# Designing a minibinder against a Nocardia FHA domain-containing protein

This site on an FHA domain-containing protein from Nocardia poses a mixed chemical problem. An exposed strand offers backbone groups that need hydrogen-bond partners, while hydrophobic, polar and charged side chains sit close together beside it. A binder has to satisfy both surfaces at once.

Target sequence: MKVRFIGGESGGDGSPRLYASDRDTLVVQGWKTSSADQIEIPHRLLAFAEPGTCLHGLRDTGHGTFLLDGDPLTDPEALEIMQIPDHEAAVEISIGVEVRPDAVATGG

Starting binder, 66 residues: GPKTRFEIYGKNLIEIALYIFYEYRKRRIEEAKKKGKKVTYTIKIIVKPGYVILEIFEDIEDENNQ

The two are predicted to dock like this:
Amino acid sequence: MKVRFIGGESGGDGSPRLYASDRDTLVVQGWKTSSADQIEIPHRLLAFAEPGTCLHGLRDTGHGTFLLDGDPLTDPEALEIMQIPDHEAAVEISIGVEVRPDAVATGG
Amino acid sequence: GPKTRFEIYGKNLIEIALYIFYEYRKRRIEEAKKKGKKVTYTIKIIVKPGYVILEIFEDIEDENNQ
Repeated sequence: MKVRFIGGESGGDGSPRLYASDRDTLVVQGWKTSSADQIEIPHRLLAFAEPGTCLHGLRDTGHGTFLLDGDPLTDPEALEIMQIPDHEAAVEISIGVEVRPDAVATGG
Repeated sequence: GPKTRFEIYGKNLIEIALYIFYEYRKRRIEEAKKKGKKVTYTIKIIVKPGYVILEIFEDIEDENNQ
């Protein structure tokens, strides 16, 4: 799976980041939690989101971060590109969760 | 569905959306705390050309339960 950098803290090592995959998923890099299916991201990471980004299930911690659930990223090609530090992880999220009818693929 | 929904147009849309969320939760958390309740929030952000949709979901838990 190939990943394309969208945005993050100037691309510095060990900073939370947004990536797009080559299979219509969003790949989000953030801080590890107690669950492999969940990462923590700063609210400000959203400021890098571009048109076409849809993020749901952003659970507010009350401390300037969200908890975000997704599929743990294990793809070796993506991990080679991302070079995720040990205290961070990534989750993969399907993009097609937008419920608003706005030129989203319809019927096929 | 969401407790509330905002459509935000203009520049700095995500920063404005987050500001709206902060003000919304601040007021609601203060009111809930006075009633002995905990409130947690989940949001959805949809980014479109020229506008952002913010949806806020509220979950209220009663602290005064045995």

All structures and effects described here came from computation, and none from experiment. Each mutant was made from, and compared with, the best design so far, called the baseline. Target residues are labelled as such, and all others are the binder's.

In the starting model, the binder's second strand (Tyr41 to Val47) paired with the target backbone between Gly52 and Asp60. Its first helix lay across target His43, Leu46, Ala47, Asp60 and Phe66.

## The helix face and the paired strand

The first mutant combined Leu18 to Gln, Tyr22 to Phe, Lys44 to Asn and Val47 to Met, and came out behind in the prediction. Gln18 hydrogen-bonded to the backbone of target His43 but lacked leucine's contact with target Phe66, and Phe22 had no hydroxyl to bond to that histidine. Met47 reached target Ala49 but lost the backbone bond to target Gly52. New hydrogen bonds from Asn44 to target His56 and Gly57 apparently did not compensate.

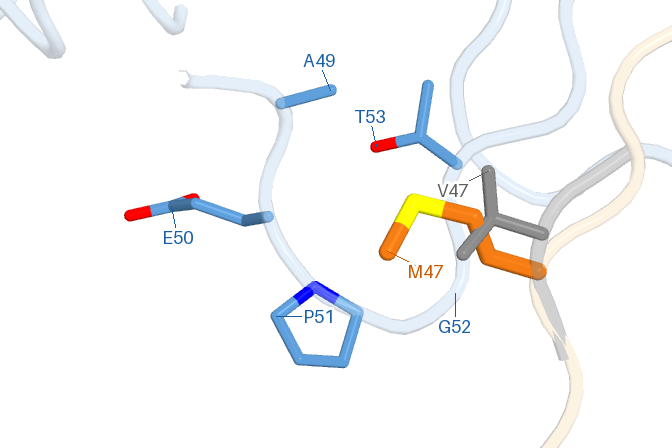
Val47 to Met near target Ala49 through Thr53, with the old side chain gray, the new one orange and target residues blue. The close-ups each come from a single predicted structure, whose polar contacts are dashed; only those that persist from model to model count as bonds in the text.

Tyr41 to Ile left the ranking about the same. Either residue bonded to target Asp60 through its backbone, which suggests that the side chain mattered little.

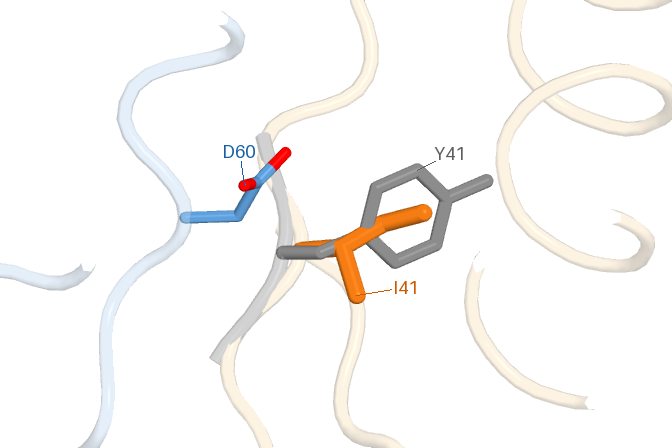
Tyr41 to Ile beside target Asp60.

Phe21 to Ile, Val47 to Leu and Lys48 to Ile together gave a large predicted loss. Phe21 had rested against target Asp60, and Val47 had anchored the strand's end at target Glu50 through Thr53. The mutant could not be placed reliably on the target, so no contacts explain the loss.

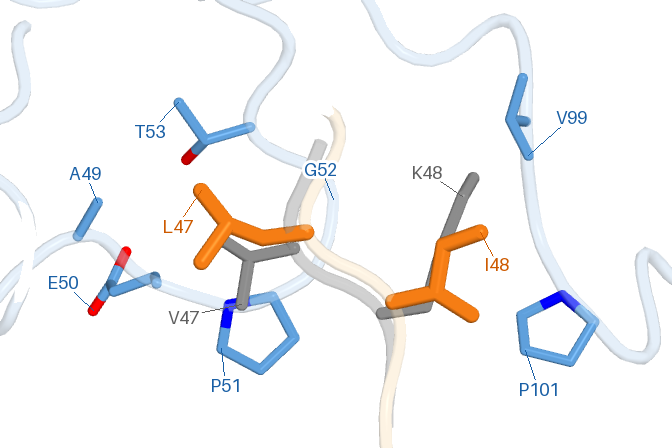
Val47 to Leu and Lys48 to Ile, with target Ala49 through Thr53, Val99 and Pro101.

A mutant carrying Leu18 to Phe, Phe21 to Ala and Tyr22 to Arg ranked far worse. Phe18 added contact with target Leu46, but Ala21 fell short of the target, and Arg22 only grazed target Asp60 instead of bonding to target His43. Tyr41 also lost its backbone bond, so reshaping the helix face may have loosened the strand.

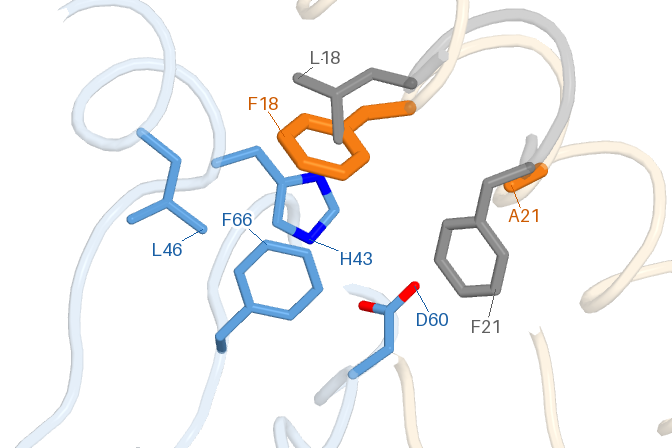
Leu18 to Phe and Phe21 to Ala among target His43, Leu46, Asp60 and Phe66.

Ile14 to Val, Tyr41 to Phe and Val47 to Ile brought a predicted gain and became the baseline. Val14 still lay against target Leu46 and Ala47, and Phe41 kept the backbone bond. Ile47 preserved the pairing with target Gly52 and Thr53, while its side-chain contacts narrowed to target Pro51. These conservative changes may have refined the fit, but none can be credited alone.

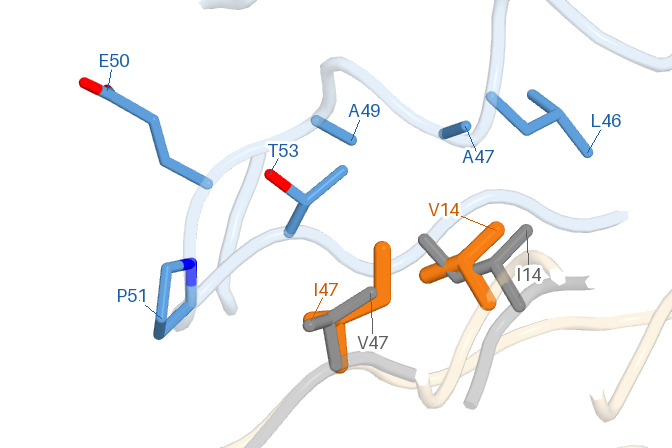
Val47 to Ile and Ile14 to Val, with target Leu46, Ala47, Pro51 and Thr53.

Glu15 to Lys, Leu18 to Met and Lys44 to Pro were predicted to impair binding severely, and no dependable binding mode emerged. In the baseline, Leu18 touched target His43 and Phe66, and Lys44 formed a salt bridge with target Glu98. Proline lacks an amide hydrogen and fits strands poorly, making it a plausible but unproven cause.

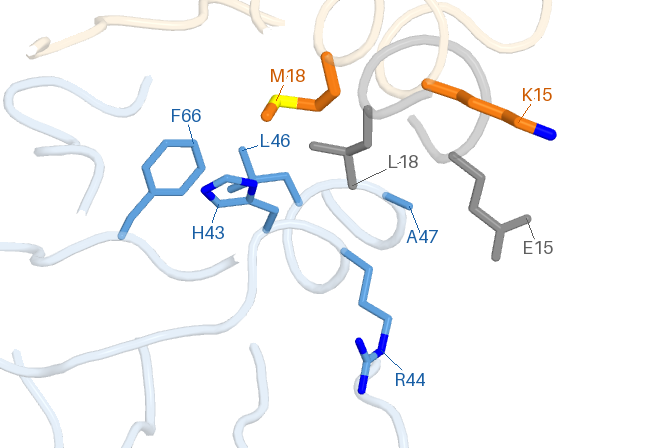
Leu18 to Met and Glu15 to Lys near target His43, Arg44, Ala47 and Phe66.

## The helix and its neighbours along the strand

Ile16 to Thr came out ahead in the prediction and was carried forward. Neither residue held a steady contact with the target, although neighbouring Glu15 now settled against target Ala47. The effect was presumably indirect, perhaps a small adjustment of the helix.

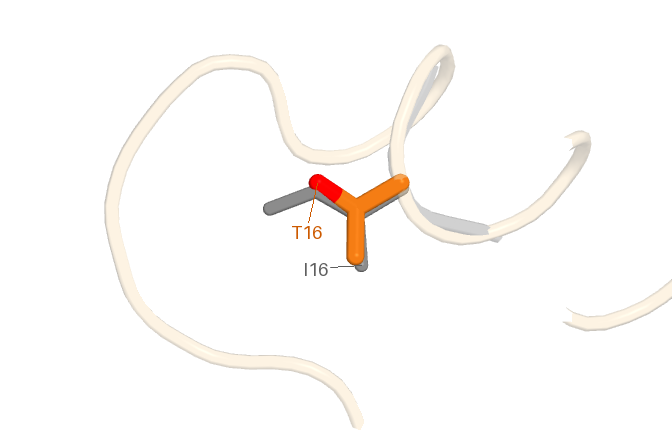
Ile16 to Thr, with no target residue near enough to draw.

A large predicted loss followed Glu15 to Ile, Phe21 to Asn, Ile47 to Val and Pro49 to Phe. Ile15, Val47 and Phe49 all still met the target. However, Phe21 had spanned target His43, Asp60 and Phe66, and the small, polar Asn21 held none of them. Val14 also lost its contacts, suggesting a poorly seated helix.

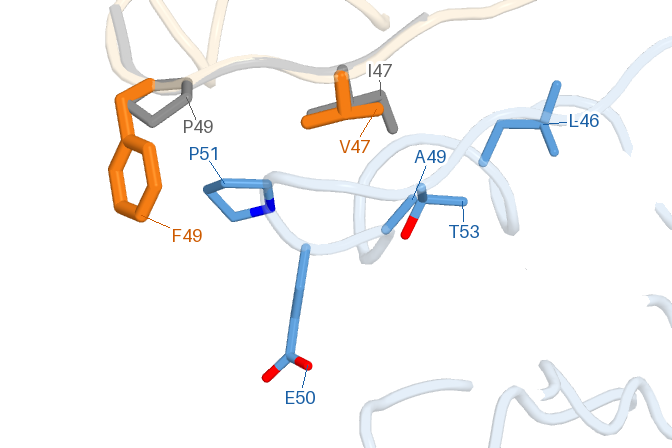
Ile47 to Val and Pro49 to Phe, with target Leu46, Ala49, Glu50, Pro51 and Thr53.

With Ile43 to Tyr, the prediction hardly moved. The ring kept contact with target Leu58 and Phe66 and reached target Leu46, but the backbone bond to target Gly57 disappeared, as did Phe21's contact with target Phe66. The gains and losses may have cancelled.

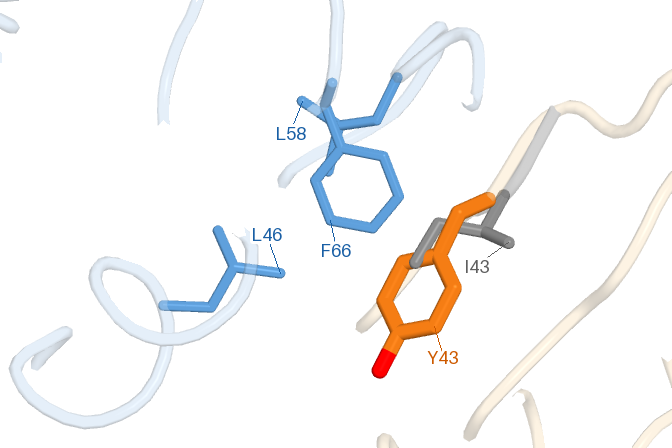
Ile43 to Tyr among target Leu46, Leu58 and Phe66.

Leu18 to Val, on its own, ranked far worse. Leucine had nestled against target His43 and Phe66, whereas the shorter valine merely brushed the histidine. Since the mutants with Gln, Phe or Met here also fell behind, albeit with other changes, the site seems to favor leucine's particular reach and shape.

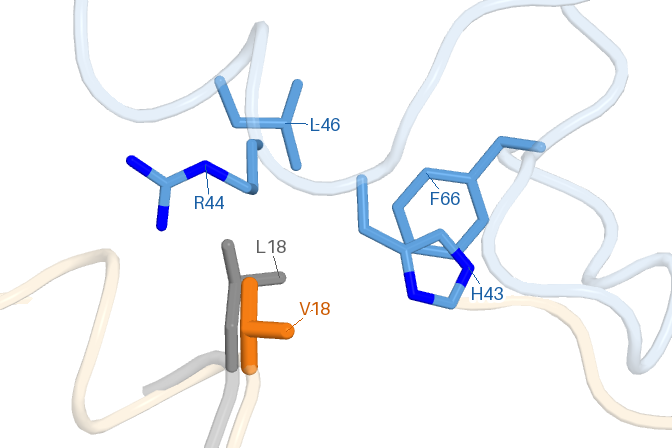
Leu18 to Val, with target His43, Arg44, Leu46 and Phe66.

Tyr22 to Glu, Arg25 to Lys, Glu30 to Ala and Lys34 to Ala were predicted to improve binding, and this mutant became the baseline. Tyr22 had by then lost steady contact with the target, and Glu22 restored a hydrogen bond to target His43, a natural partner for a carboxylate. Lys25 kept the salt bridge to target Asp60 but gave up arginine's contacts with target Gly62. The alanines lay off the interface and may have stabilized the helix, though no replacement was tested separately.

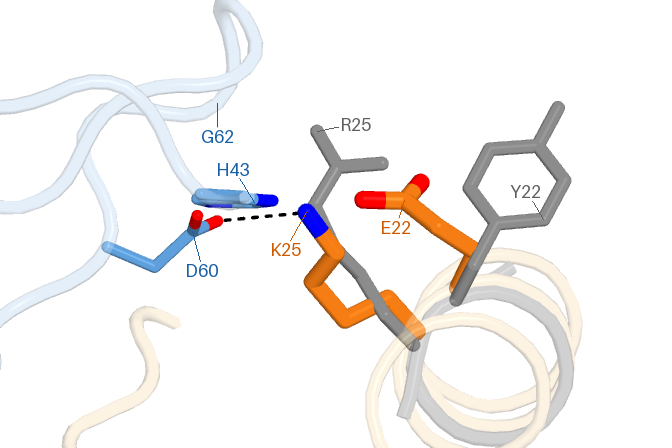
Arg25 to Lys and Tyr22 to Glu, with target His43, Asp60 and Gly62.

## The strand's side chains and the periphery

Lys38 to Val, Ile45 to Leu and Glu63 to Ala made no clear predicted difference. Like isoleucine, Leu45 touched target Leu46 and bonded to the backbone of target Leu55. The other positions made no steady target contact.

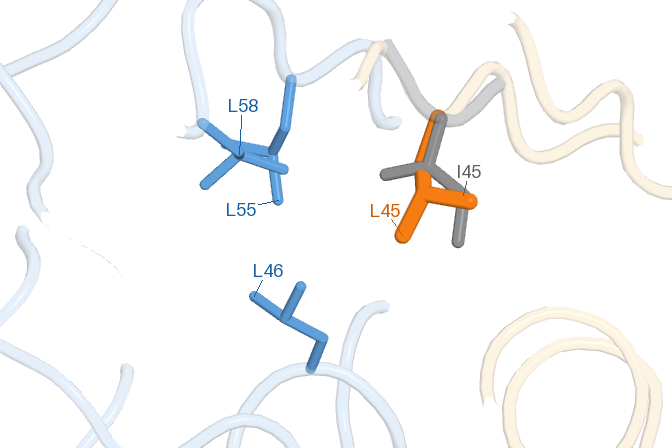
Ile45 to Leu among target Leu46, Leu55 and Leu58.

The combination of Lys25 to Tyr, Ile45 to Phe, Ile47 to Asn and Pro49 to Leu fell far behind in the prediction. Tyr25 could not form the salt bridge to target Asp60, and Leu49 scarcely reached target Pro51. Asn47 traded nonpolar contact with target Ala49 and Pro51 for hydrogen bonds to the backbone of target Ala49 and Glu50. Phe45 kept its contacts and added target Ala49, so the other changes are likelier causes.

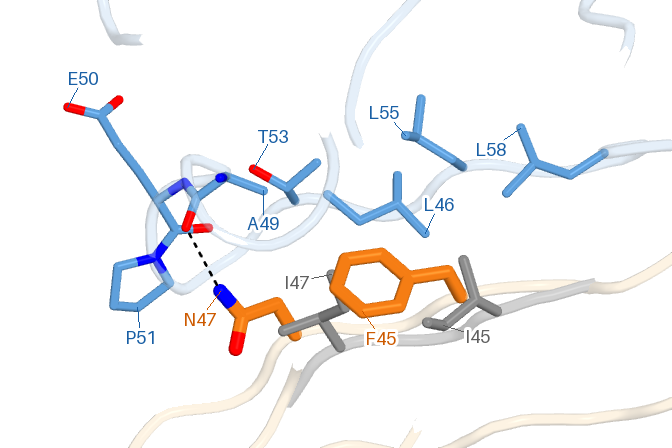
Ile47 to Asn and Ile45 to Phe, with target Leu46, Ala49, Glu50, Pro51 and Leu55.

Lys38 to Val and Ile45 to Leu, this time with Asn65 to Asp, ranked level with the baseline. Leu45 again reproduced isoleucine's contacts, and residues 38 and 65 stayed off the interface.

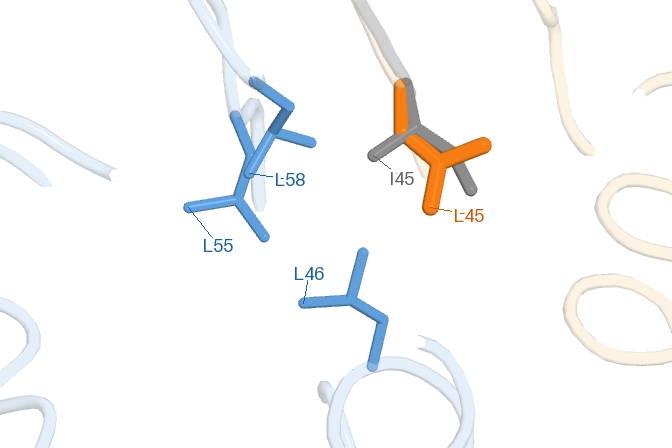
Ile45 to Leu, with target Leu46, Leu55 and Leu58.

Ile45 to Met was also neutral in the prediction. Methionine kept both the contact with target Leu46 and the backbone bond, so the position appears to accept several aliphatic shapes.

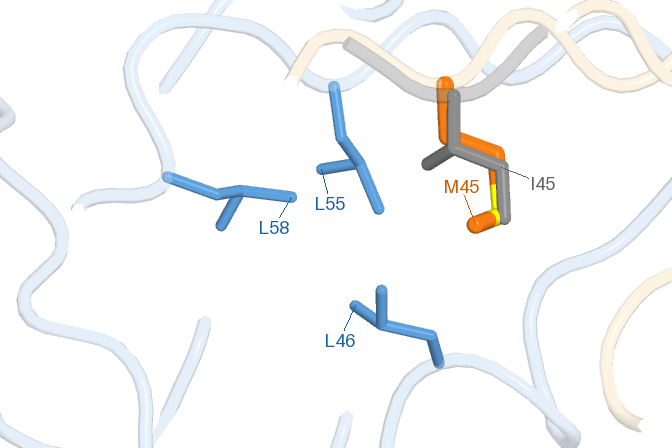
Ile45 to Met beside target Leu46, Leu55 and Leu58.

Ile43 to Leu, Ile45 to Leu and Ile47 to Glu together ranked about the same. The binder was modelled in a different orientation, however, in which none of these strand residues steadily touched the target. The tie therefore does not show that the original interface tolerates them.

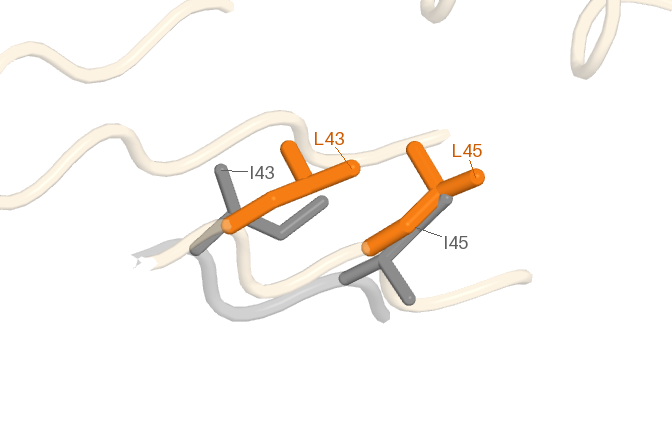
Ile43 to Leu and Ile45 to Leu, with the old binder laid onto the new pose and no target residue close enough to draw.

Arg27 to Val produced no appreciable predicted change, consistent with a helix position that had no steady target contact before or after.

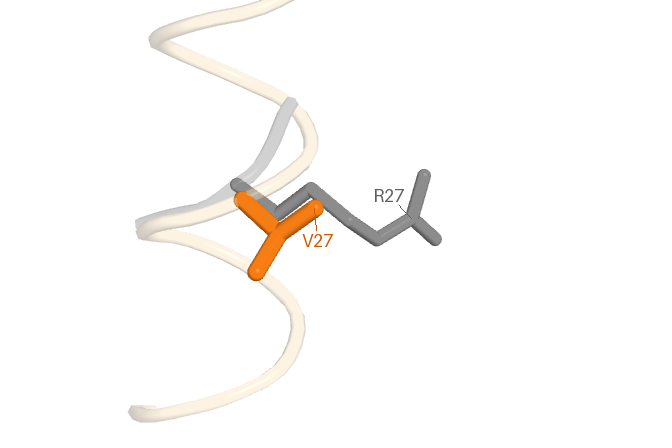
Arg27 to Val, with no target residue within drawing range.

Ile46 to Leu, Ile47 to Asn and Lys48 to Tyr resulted in a predicted loss. Leu46 stayed against target Cys54, and Tyr48 found target Val99. Asn47 again exchanged nonpolar contacts for hydrogen bonds and this time lost the pairing with target Thr53, while Leu18 parted from target His43. The polar residue at 47 is a reasonable suspect, though it was never tested alone.

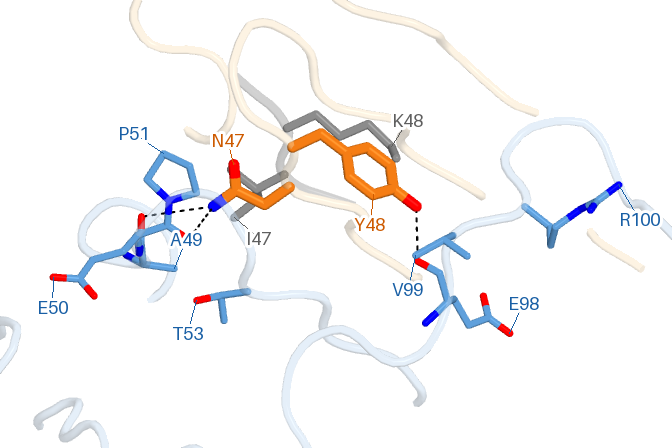
Ile47 to Asn and Lys48 to Tyr, with target Ala49, Glu50, Pro51, Thr53 and Val99.

For Ile46 to Thr, the ranking was essentially unchanged. Threonine, also β-branched and suited to strands, maintained the contact with target Cys54.

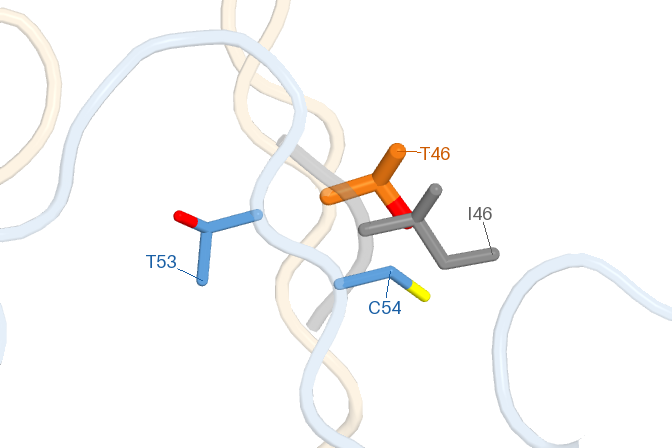
Ile46 to Thr beside target Thr53 and Cys54.

## The interface as a whole

The best design was the mutant that introduced Glu22, Lys25, Ala30 and Ala34, on top of the earlier Val14, Thr16, Phe41 and Ile47. It ranked far better than the start, and its interface was predicted with confidence.

Final sequence: GPKTRFEIYGKNLVETALYIFEEYKKRRIAEAKAKGKKVTFTIKIIIKPGYVILEIFEDIEDENNQ

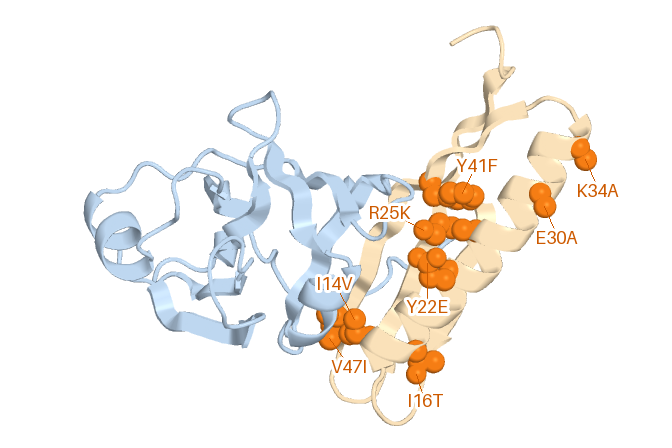
The final complex, with the target pale blue, the binder pale orange and side chains that differ from the start as orange spheres.

The predictions favor a strand paired to the target backbone through binder positions 41, 43, 45 and 47. Position 41 accepted varied side chains, 43 took Ile or Tyr against target Leu58 and Phe66, 45 took Ile, Leu or Met, and 46 took Ile or Thr. The preferred designs had Ile47 against target Pro51.

On the helix, they favor Leu18 and aromatic Phe21 over target His43 and Phe66, with a compact hydrophobe at 14 against target Leu46 and Ala47. Alongside these sat a hydrogen-bond partner for target His43 at 22, a positive charge for target Asp60 at 25, and Thr16 away from the target.

The clearest change to avoid is shortening Leu18. On the weaker evidence of combined replacements, the predictions also disfavor losing the ring at 21 or the charge at 25, placing proline in the strand, and putting asparagine at 47.